The target is a RiboL-PSP-HEPN domain-containing protein from Actinomycetes.

Target sequence: MAIAHPQTRQFESFVRNLSYARKMVRAGQALEVLSPKGIDTADFYRAAWVQSIAALEHWVQEEVLRRVAEEAAKDDPDMPRKLRDYPLPLHCVEQVQRGDTTTAEVVAERVRQDIARQTLQNPDAIAKVMALVTDVKVWREGAKWVNRWNQYRTSYDEKRLRGQYVLLLRRRNQIAHDADLIDGDLKQRRPIGEPDVTDALNWIERIALALAYALEGDASKPPAHPIPAPALTENSEAQVEINQASTE

Starting nanobody (VHH), numbered sequentially along the chain: QVQLQESGGGLVQPGGSLRLSCAASGFTFSNYHMSWVRQAPEKGLEWVSTIRSDGQFEYYKDSVKGRFTVSRDNAKNTLYLQMNSLKPEDAAQYYCARLKGGMDYDDLSQIDLRGQGTQVTVSS

Predicted starting complex, target first:
């Protein structure tokens, strides 16, 4: 089933940034065939891994900032409690009282400054930032969406989905901070192949979609409008091979 | 010739151990995530364990966690399953399986190749 992407500029930017990572993977594959001297072509896969996580982190920040600005512009008692309780320095309150700015502008700018200093180093950091704009448990709801997209052939829960993101972050940290060297080895780097990095990029996309859908609603209920039907695949011959034990 | 061949099954008593092997040929083994699946006579096919193509991550069905260990040797094109503390409910035909994609390791529709299997029998 094809999963409809959010139609926001923030998610379009995520898709574009992820597409650059996918192009790095294709470049690495092409260079593997050429076996160039002096180039470790797996470095394209390492770069794609790092870029894919950066794309997700940027989207989370921009999506939260968009929603904070929208909520702060409303005089609305339904605002999530953590946003309603957001601390402002006294000088910001004074600026609003003088008419130099609006409450919405001050809150949005303050949240932007605070988020800019945060790193999204773990699933809890993402949940904390998203709690400004929703009371929903985003990792729990996202896991339900993943099972729904898989027609309930899988049994993801909050722990499993969070754990998958932790695994992606662990490899990113090894690449970014340890030169991807095997522990205790000053010469050999951890192996990485195209299937591993393609899985990582697909997981990052799925996590982004799961979090986006979690922000919009409860996965245990029917969607408010129909989910688009998936495009038909011309690969039906590939599905026949699952029954073969061996033969040539 | 694309092929998976399981071995190492047999009869054990409850609490016993077995080590299953799966020899792969005819494809680039290190490009694929690999799974063990099993089928008992009164049940359908059941996912047991998955190991990623690079051998860095292992996943287990909850009922076998702590008792089973999946591993792979990409240089020998071989997948292994060490089964300890075997229970009667573990008795089944065990299959080595290749996954066509990597994300949903417990989704049996991801399997695009499996062997003929090896029988594990647990009886007193």
């Amino acid at each position: 089933m094809a999963i409809a992407h959010p139609q926001t500029r923030q998610f379009e930017s995520f898709v574009r940034n992820l597409s650059y990572a996918r192009k790095m993977v294709r470049a690495g594959q092409a260079l593997e065939v050429l076996s160039p001297k002096g180039i470790d072509t797996a470095d394209f896969y390492r770069a794609a891994w790092v870029q894919s996580i950066a794309a997700l982190e940027h989207w989370v920040q921009e999506e939260v900032l968009r929603r904070v600005a929208e909520e702060a512009a409303k005089d609305d008692p339904d605002m999530p409690r953590k946003l309603r309780d957001y601390p402002l320095p006294l000088h910001c309150v004074e600026q609003v009282q003088r008419g130099d700015t609006t409450t919405a502008e001050v809150v949005a700018e303050r949240v932007r400054q605070d988020i800019a200093r945060q790193t999204l180093q773990n699933p809890d950091a993402i949940a904390k930032v998203m709690a400004l704009v929703t009371d929903v448990k985003v990792w729990r709801e996202g896991a339900k969406w993943v099972n729904r997209w898989n027609q309930y052939r899988t049994s993801y829960d909050e722990k499993r989905l969070r754990g998958q993101y932790v695994l992606l972050l662990r490899r990113r940290n090894q690449i970014a901070h340890d030169a991807d060297l095997i522990d205790g080895d000053l010469k050999q780097r951890r192996p990485i192949g195209e299937p591993d990095v393609t899985d990582a990029l697909n997981w990052i996309e799925r996590i982004a979609l799961a979090l986006a859908y979690a922000l919009e609603g409860d996965a245990s209920k029917p969607p408010a409008h129909p989910i688009p039907a998936p495009a038909l695949t011309e690969n039906s011959e590939a599905q026949v091979e699952i029954n073969q034990a061996s033969t040539e | 010739q694309v092929q998976l061949q399981e071995s190492g099954g047999g009869l054990v008593q409850p609490g016993g151990s077995l080590r299953l092997s799966c020899a792969a040929s005819g494809f680039t083994f290190s490009n694929y995530h690999m799974s063990w699946v099993r089928q008992a006579p009164e049940k359908g096919l059941e996912w047991v364990s998955t190991i990623r193509s690079d051998g860095q991550f292992e996943y287990y069905k909850d009922s076998v966690k702590g008792r089973f260990t999946v591993s792979r040797d990409n240089a020998k094109n071989t997948l292994y399953l060490q089964m300890n503390s075997l229970k009667p409910e573990d008795a089944a035909q065990y299959y080595c399986a290749r996954l066509k994609g990597g994300m949903d390791y417990d989704d049996l529709s991801q399997i695009d190749l499996r062997g003929q299997g090896t029988q594990v029998t647990v009886s007193s």

All structures and binding effects here are computed predictions, and none has been tested experimentally.

Variant p.Asp106Asn, in CDR3, is predicted to destabilize binding relative to the starting design. Binder Asp106 rests against target Thr154 and forms a salt bridge with target Arg160. With asparagine there, the binder cannot be placed reliably on the target. The amide keeps the size of aspartate but lacks its charge, which suggests that the charge is what matters. The starting sequence remains the working design.

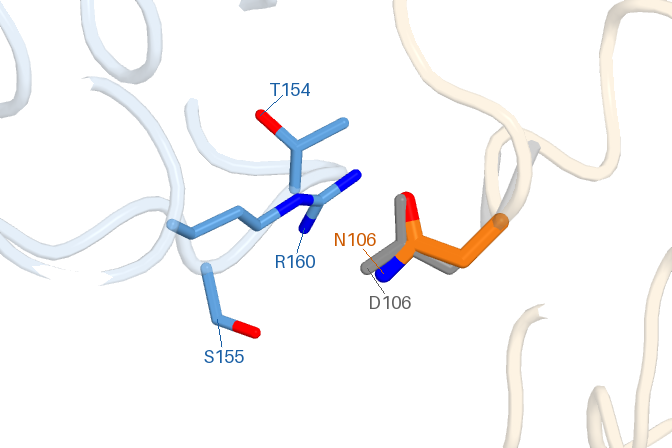
Close-up of p.Asp106Asn laid onto the earlier pose, with the old side chain in gray, the new one in orange and target Thr154, Ser155 and Arg160 in blue. Throughout, dashed lines are the polar contacts of just the one model drawn; the description keeps to bonds found in a majority of the models.

With p.Asp104Thr, predicted affinity is greatly diminished versus the working design. Binder Asp104, also in CDR3, hydrogen-bonds to target Asn150 and Tyr156, lies against target Thr154 and pairs with target Arg206. The variant has no dependable binding pose. A neutral, branched threonine probably cannot stand in for a carboxylate that serves several polar partners at once, and Asp104 stays.

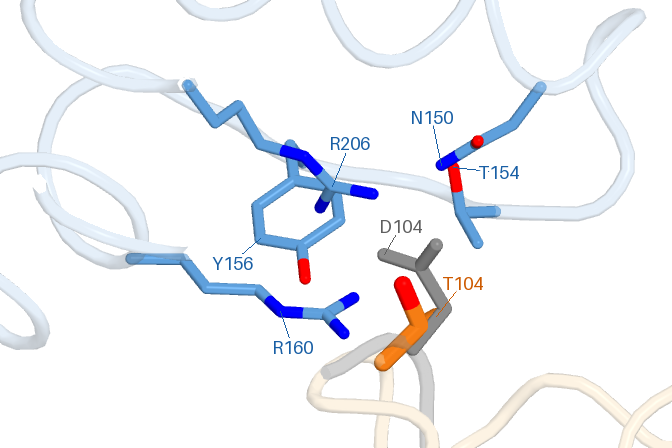
The p.Asp104Thr variant on the earlier pose, with target Asn150, Thr154, Tyr156 and Arg206.

The CDR3 mutant p.Met103Phe is classed as affinity-reducing in the prediction. Binder Met103 fits against a target helix at Asn202, Trp203 and Arg206, and its backbone hydrogen-bonds to target Tyr156. Phenylalanine leaves the binding mode uncertain. Although it is also hydrophobic, its rigid ring may follow this surface less well than a flexible methionine. Met103 is kept.

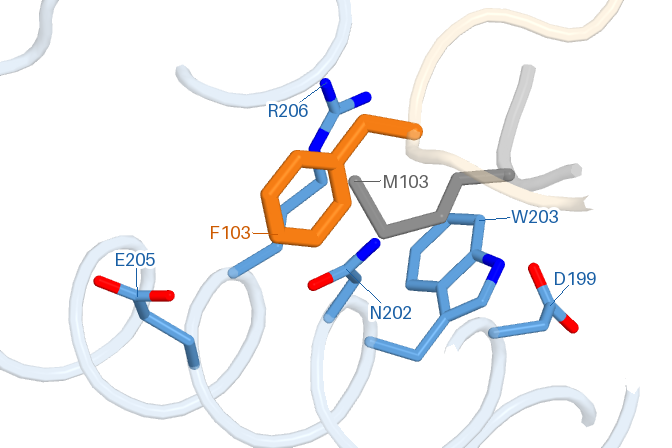
The p.Met103Phe site beside target Asn202, Trp203 and Arg206.

For p.Asn31Arg, in CDR1, the computed verdict is strongly stabilizing for binding. Binder Asn31 contacts only target Pro195. Arginine keeps that contact and adds a salt bridge to the neighboring target Glu194 as the pose shifts. A long, positive side chain that reaches this acid is a plausible source of the gain. This variant becomes the working design.

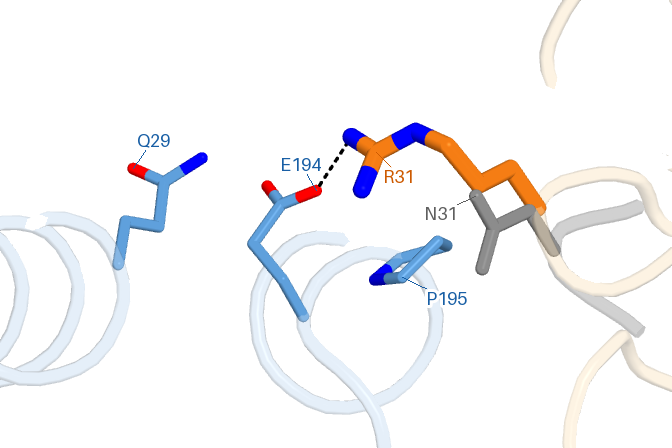
The p.Asn31Arg site with target Gln29, Glu194 and Pro195.

Modeled affinity for p.Asp107Leu falls far below that of the working design. Binder Asp107, in CDR3, lies against Arg153 in a target loop and forms a salt bridge with it. The leucine variant gives no trustworthy pose. Leucine offers no charge to pair with the arginine and probably suits this polar spot poorly, so Asp107 remains.

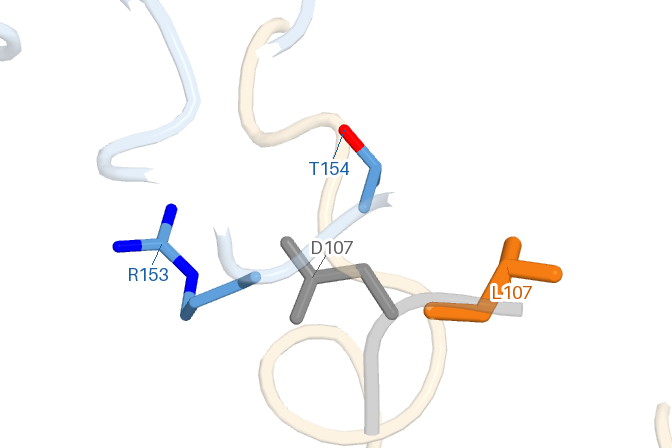
The p.Asp107Leu variant on the earlier pose, beside target Arg153 and Thr154.

The CDR2 mutant p.Phe57Ile is predicted to be strongly affinity-enhancing. Binder Phe57 leans on target Leu167, whereas isoleucine contacts both Leu167 and Trp49 of the target. The pose shifts, bringing binder Gln56 against target Arg190 and giving binder Tyr59 a hydrogen bond to target Gln164. The smaller, branched side chain may let CDR2 settle more closely on this hydrophobic patch. Binder Asp107 loses its contacts with target Arg153, so that salt bridge appears dispensable in this pose. Ile57 joins Arg31 in the working design.

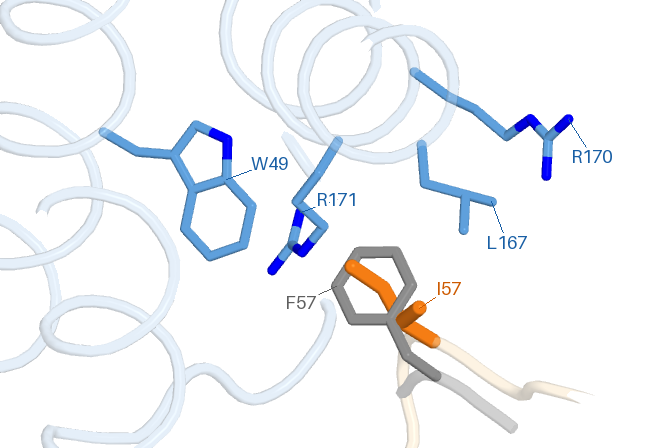
The p.Phe57Ile site among target Trp49, Leu167, Arg170 and Arg171.

Variant p.Gln56Phe is computed to destabilize binding. Binder Gln56, in CDR2, lies against target Arg171, Arg190 and Pro191, but phenylalanine finds no stable partner. In the altered pose, binder Ser53 loses its backbone hydrogen bond to target Asp196, and binder Asp54 leaves target Pro191 and Ile192. Binder Asp107 and Ser109 engage target Arg153, which apparently does not make up for the loosened CDR2. Gln56 is retained.

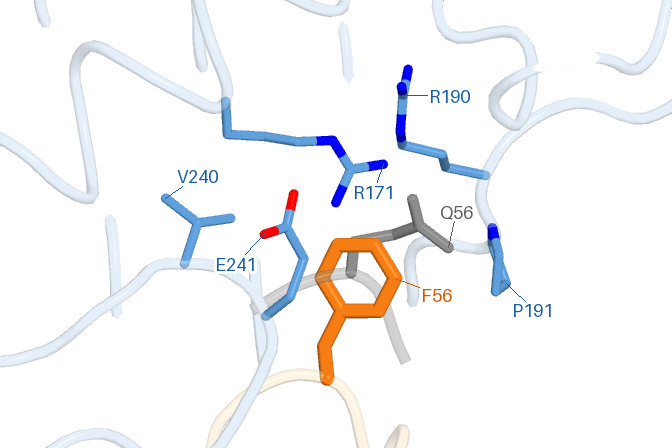
The p.Gln56Phe site with target Arg171, Arg190 and Pro191.

With p.Tyr59Trp, expected affinity is greatly diminished. Binder Tyr59, in CDR2, hydrogen-bonds to target Gln164 and sits against that residue and target Leu167. Tryptophan makes no lasting contact, perhaps because its larger ring cannot fit the same way. The binder moves, gaining CDR3 contacts with target Arg153 and Arg160 while losing CDR1 and CDR2 contacts with target Pro191, Pro195 and Asp196. The mutation is dropped.

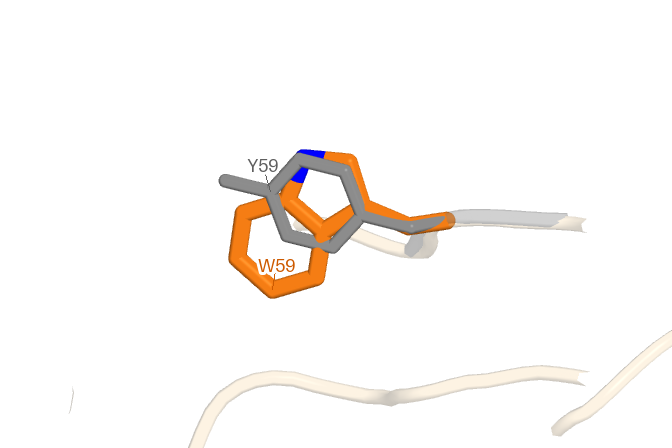
The p.Tyr59Trp site, with the old binder laid onto the new pose and no target residue near enough to draw.

The CDR2 mutant p.Ser53Phe is classed as strongly affinity-reducing in the model. Binder Ser53 hydrogen-bonds to target Asp196 through both its backbone and its side chain. With phenylalanine, no reliable complex emerges. The hydroxyl is gone, and a bulky ring probably obstructs the close approach to the aspartate. Ser53 stays.

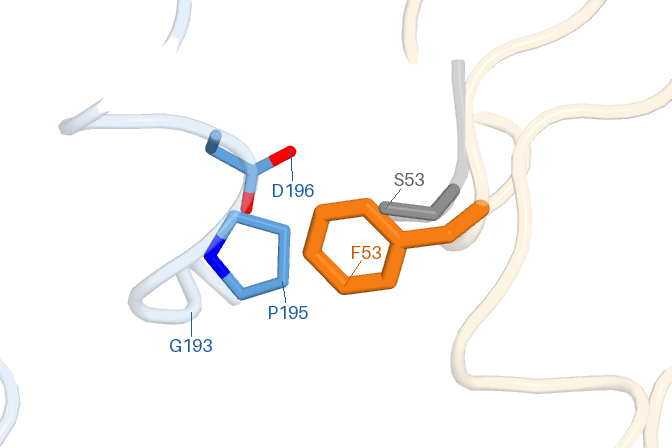
The p.Ser53Phe site beside target Gly193, Pro195 and Asp196.

For p.Tyr105Gln, in CDR3, the predicted verdict is roughly neutral for binding. Binder Tyr105 has no consistent target contact in this working design, and glutamine only grazes target Tyr156 and Gln164. The pose shifts and binder Asp107 regains its salt bridge with target Arg153, without a clear net benefit. Neither side chain at position 105 seems to contribute much here, and the working design keeps tyrosine.

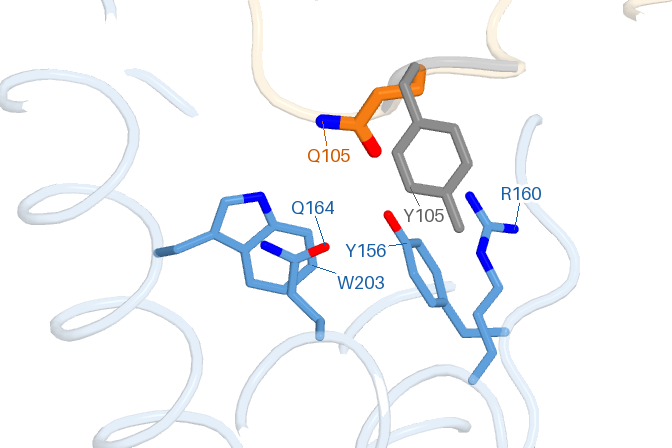
The p.Tyr105Gln site with target Tyr156, Arg160, Gln164 and Trp203.

Predicted affinity for p.Arg52Thr is improved over the working design. Binder Arg52, in CDR2, brushes target Trp49, Gln164, Leu168, Asp196, Asp199, Ala200 and Trp203 without engaging any firmly. Threonine merely skims target Asp196 in a shifted pose, so direct contacts do not explain the gain. One possibility is that it removes a bulky charged group that has no firm partner. Thr52 is carried forward with Arg31 and Ile57.

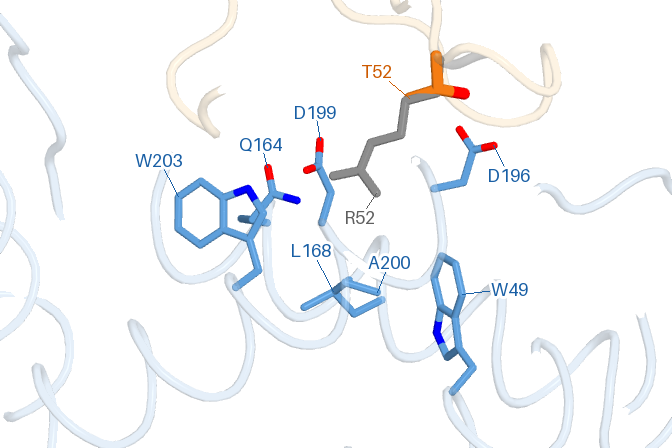
The p.Arg52Thr site among target Trp49, Gln164, Asp196, Asp199 and Trp203.

The mutant p.Arg31Leu is modeled as strongly affinity-reducing. Binder Arg31 pairs with target Glu194 and rests on target Pro195. Leucine loses both contacts and makes only glancing contact with target Asp196. As the pose changes, a hydrogen bond that binder Tyr105 now makes to target Asp199 also disappears. Both asparagine and leucine trail arginine here, which points to the value of its charge and reach. Arg31 is kept.

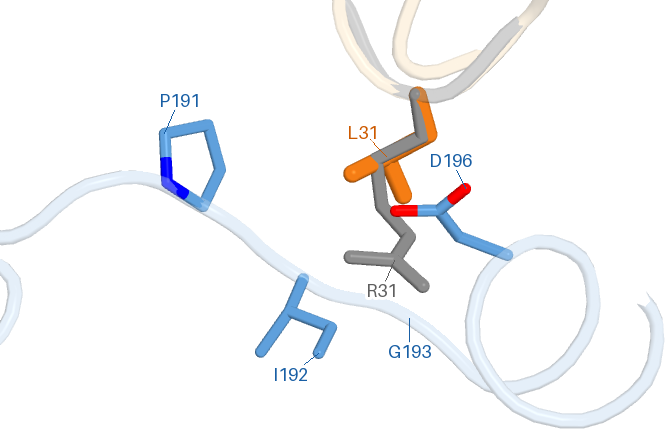
The p.Arg31Leu site, with the old binder laid onto the new pose, near target Pro191, Ile192, Gly193 and Asp196.

Variant p.Met103Glu is predicted to be strongly destabilizing for binding. Binder Met103 lies along target Asn202, Trp203 and Arg206, whereas the glutamate variant has no well-defined pose. Despite the nearby arginine, placing a carboxylate against the tryptophan is probably costly. Together with the phenylalanine result, this suggests a site that prefers a side chain both nonpolar and flexible. Met103 remains.

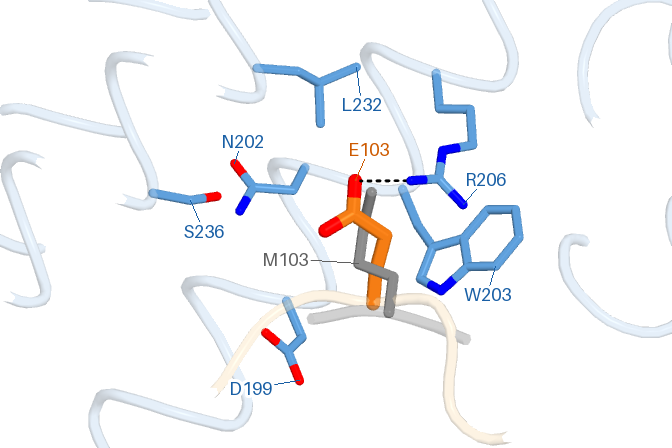
The p.Met103Glu site with target Asp199, Asn202, Trp203 and Arg206.

With p.Tyr59His, computed affinity is diminished versus the working design. Histidine only brushes target Gln164 and Leu167, losing the hydrogen bond and close fit of binder Tyr59. The shifted binder gains CDR3 hydrogen bonds to target Trp203 and Arg160, but its Arg31, Ile57 and Asp104 no longer rest against target Pro195, Leu167 and Tyr156, respectively. Smaller and larger rings both fall short, so tyrosine's length and hydroxyl seem well matched to this site. Tyr59 stays.

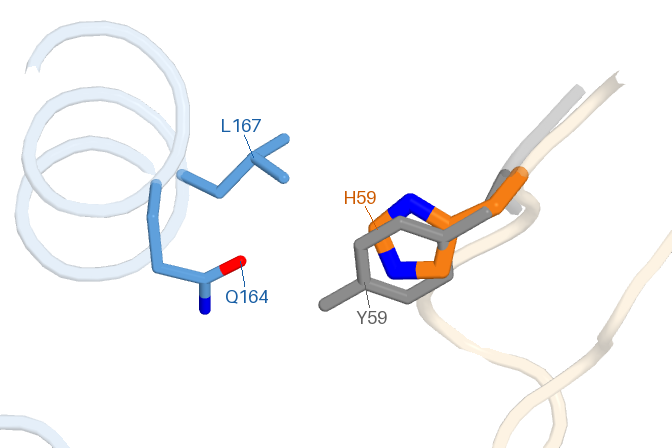
The p.Tyr59His site beside target Gln164 and Leu167.

The mutant p.Ser53His is classed as strongly affinity-reducing in the prediction. Histidine still hydrogen-bonds to target Asp196 and presses against it, but the backbone bond of binder Ser53 is lost. Binder Asp54 also loses its own backbone bond to that aspartate and its contacts with target Pro191 and Ile192, while CDR3 gains contacts with target Arg153, Tyr156 and Arg160. As with phenylalanine, extra bulk probably displaces CDR2. Ser53 is retained.

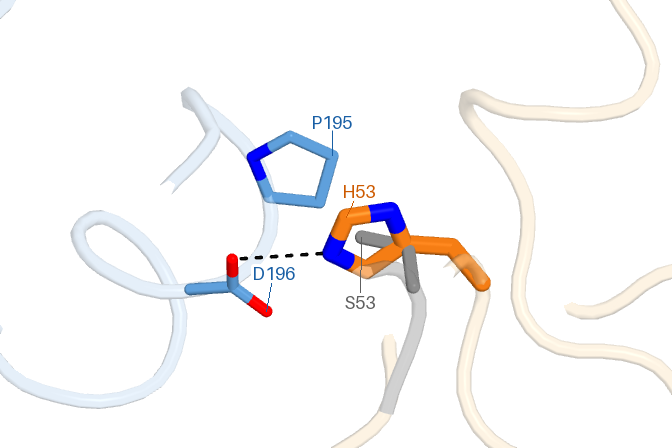
The p.Ser53His site with target Pro195 and Asp196.

For p.Tyr105Gly, the modeled verdict is strongly destabilizing for binding. Binder Tyr105 hydrogen-bonds to target Asp199 in the working design, while glycine scarcely reaches target Arg160. In the shifted pose, binder Met103 trades target Arg206 for Asp199, and binder Asp106 gains contacts with target Thr154 and Ser155. Glutamine is tolerated in the earlier background, which lacks the tyrosine's hydrogen bond, so this penalty may reflect that bond's loss, a more flexible CDR3, or both. The mutation is not kept.

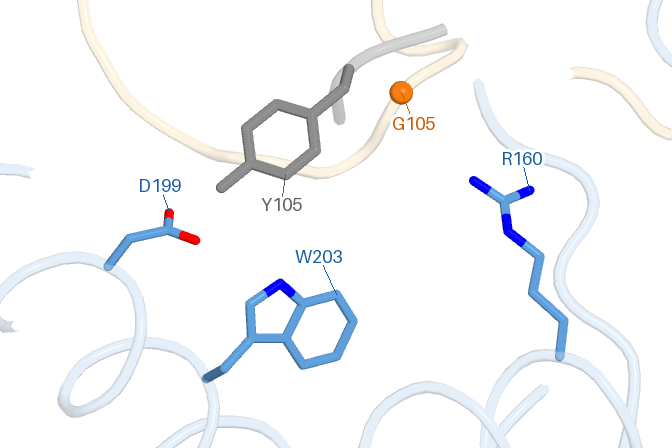
The p.Tyr105Gly site with target Arg160, Asp199 and Trp203.

The best design overall carries p.Asn31Arg, p.Arg52Thr and p.Phe57Ile. It is predicted to bind far better than the start, and its interface is modeled with confidence.

Final sequence: QVQLQESGGGLVQPGGSLRLSCAASGFTFSRYHMSWVRQAPEKGLEWVSTITSDGQIEYYKDSVKGRFTVSRDNAKNTLYLQMNSLKPEDAAQYYCARLKGGMDYDDLSQIDLRGQGTQVTVSS

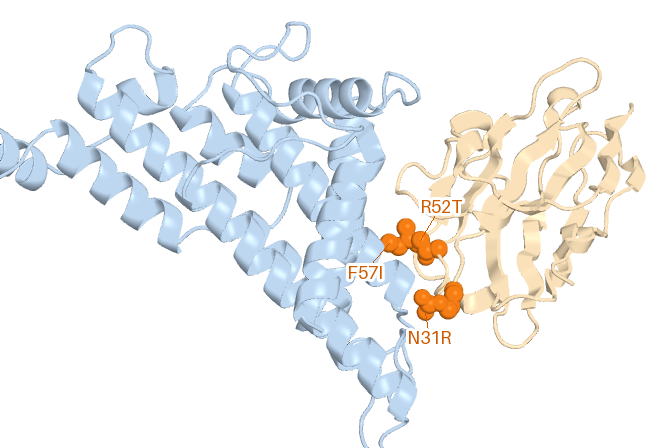
The whole final complex, with the target in pale blue, the binder in pale orange and binder side chains Arg31, Thr52 and Ile57 as orange spheres.

The predictions favor a binder that grips the target helix around Glu194 to Asp199. On the binder, this calls for a long positive side chain at 31 to meet target Glu194 and a small hydrogen-bonding serine at 53 against target Asp196. Binder His33 and Tyr105 supply hydrogen bonds to target Asp199. Elsewhere in CDR2, the preference is for threonine over arginine at 52, glutamine at 56 beside target Pro191, compact hydrophobic isoleucine at 57 on target Leu167, and tyrosine at 59 for target Gln164.

In CDR3, the predictions favor flexible, nonpolar Met103 against target Trp203, and aspartates at 104, 106 and 107 facing target Arg206, Arg160 and Arg153, respectively, although the last pairing varies with the pose. They argue against neutralizing those acids or Arg31, adding rings at 53 or 56, swapping tyrosine for tryptophan or histidine at 59, placing a rigid ring or a negative charge at 103, and using glycine at 105.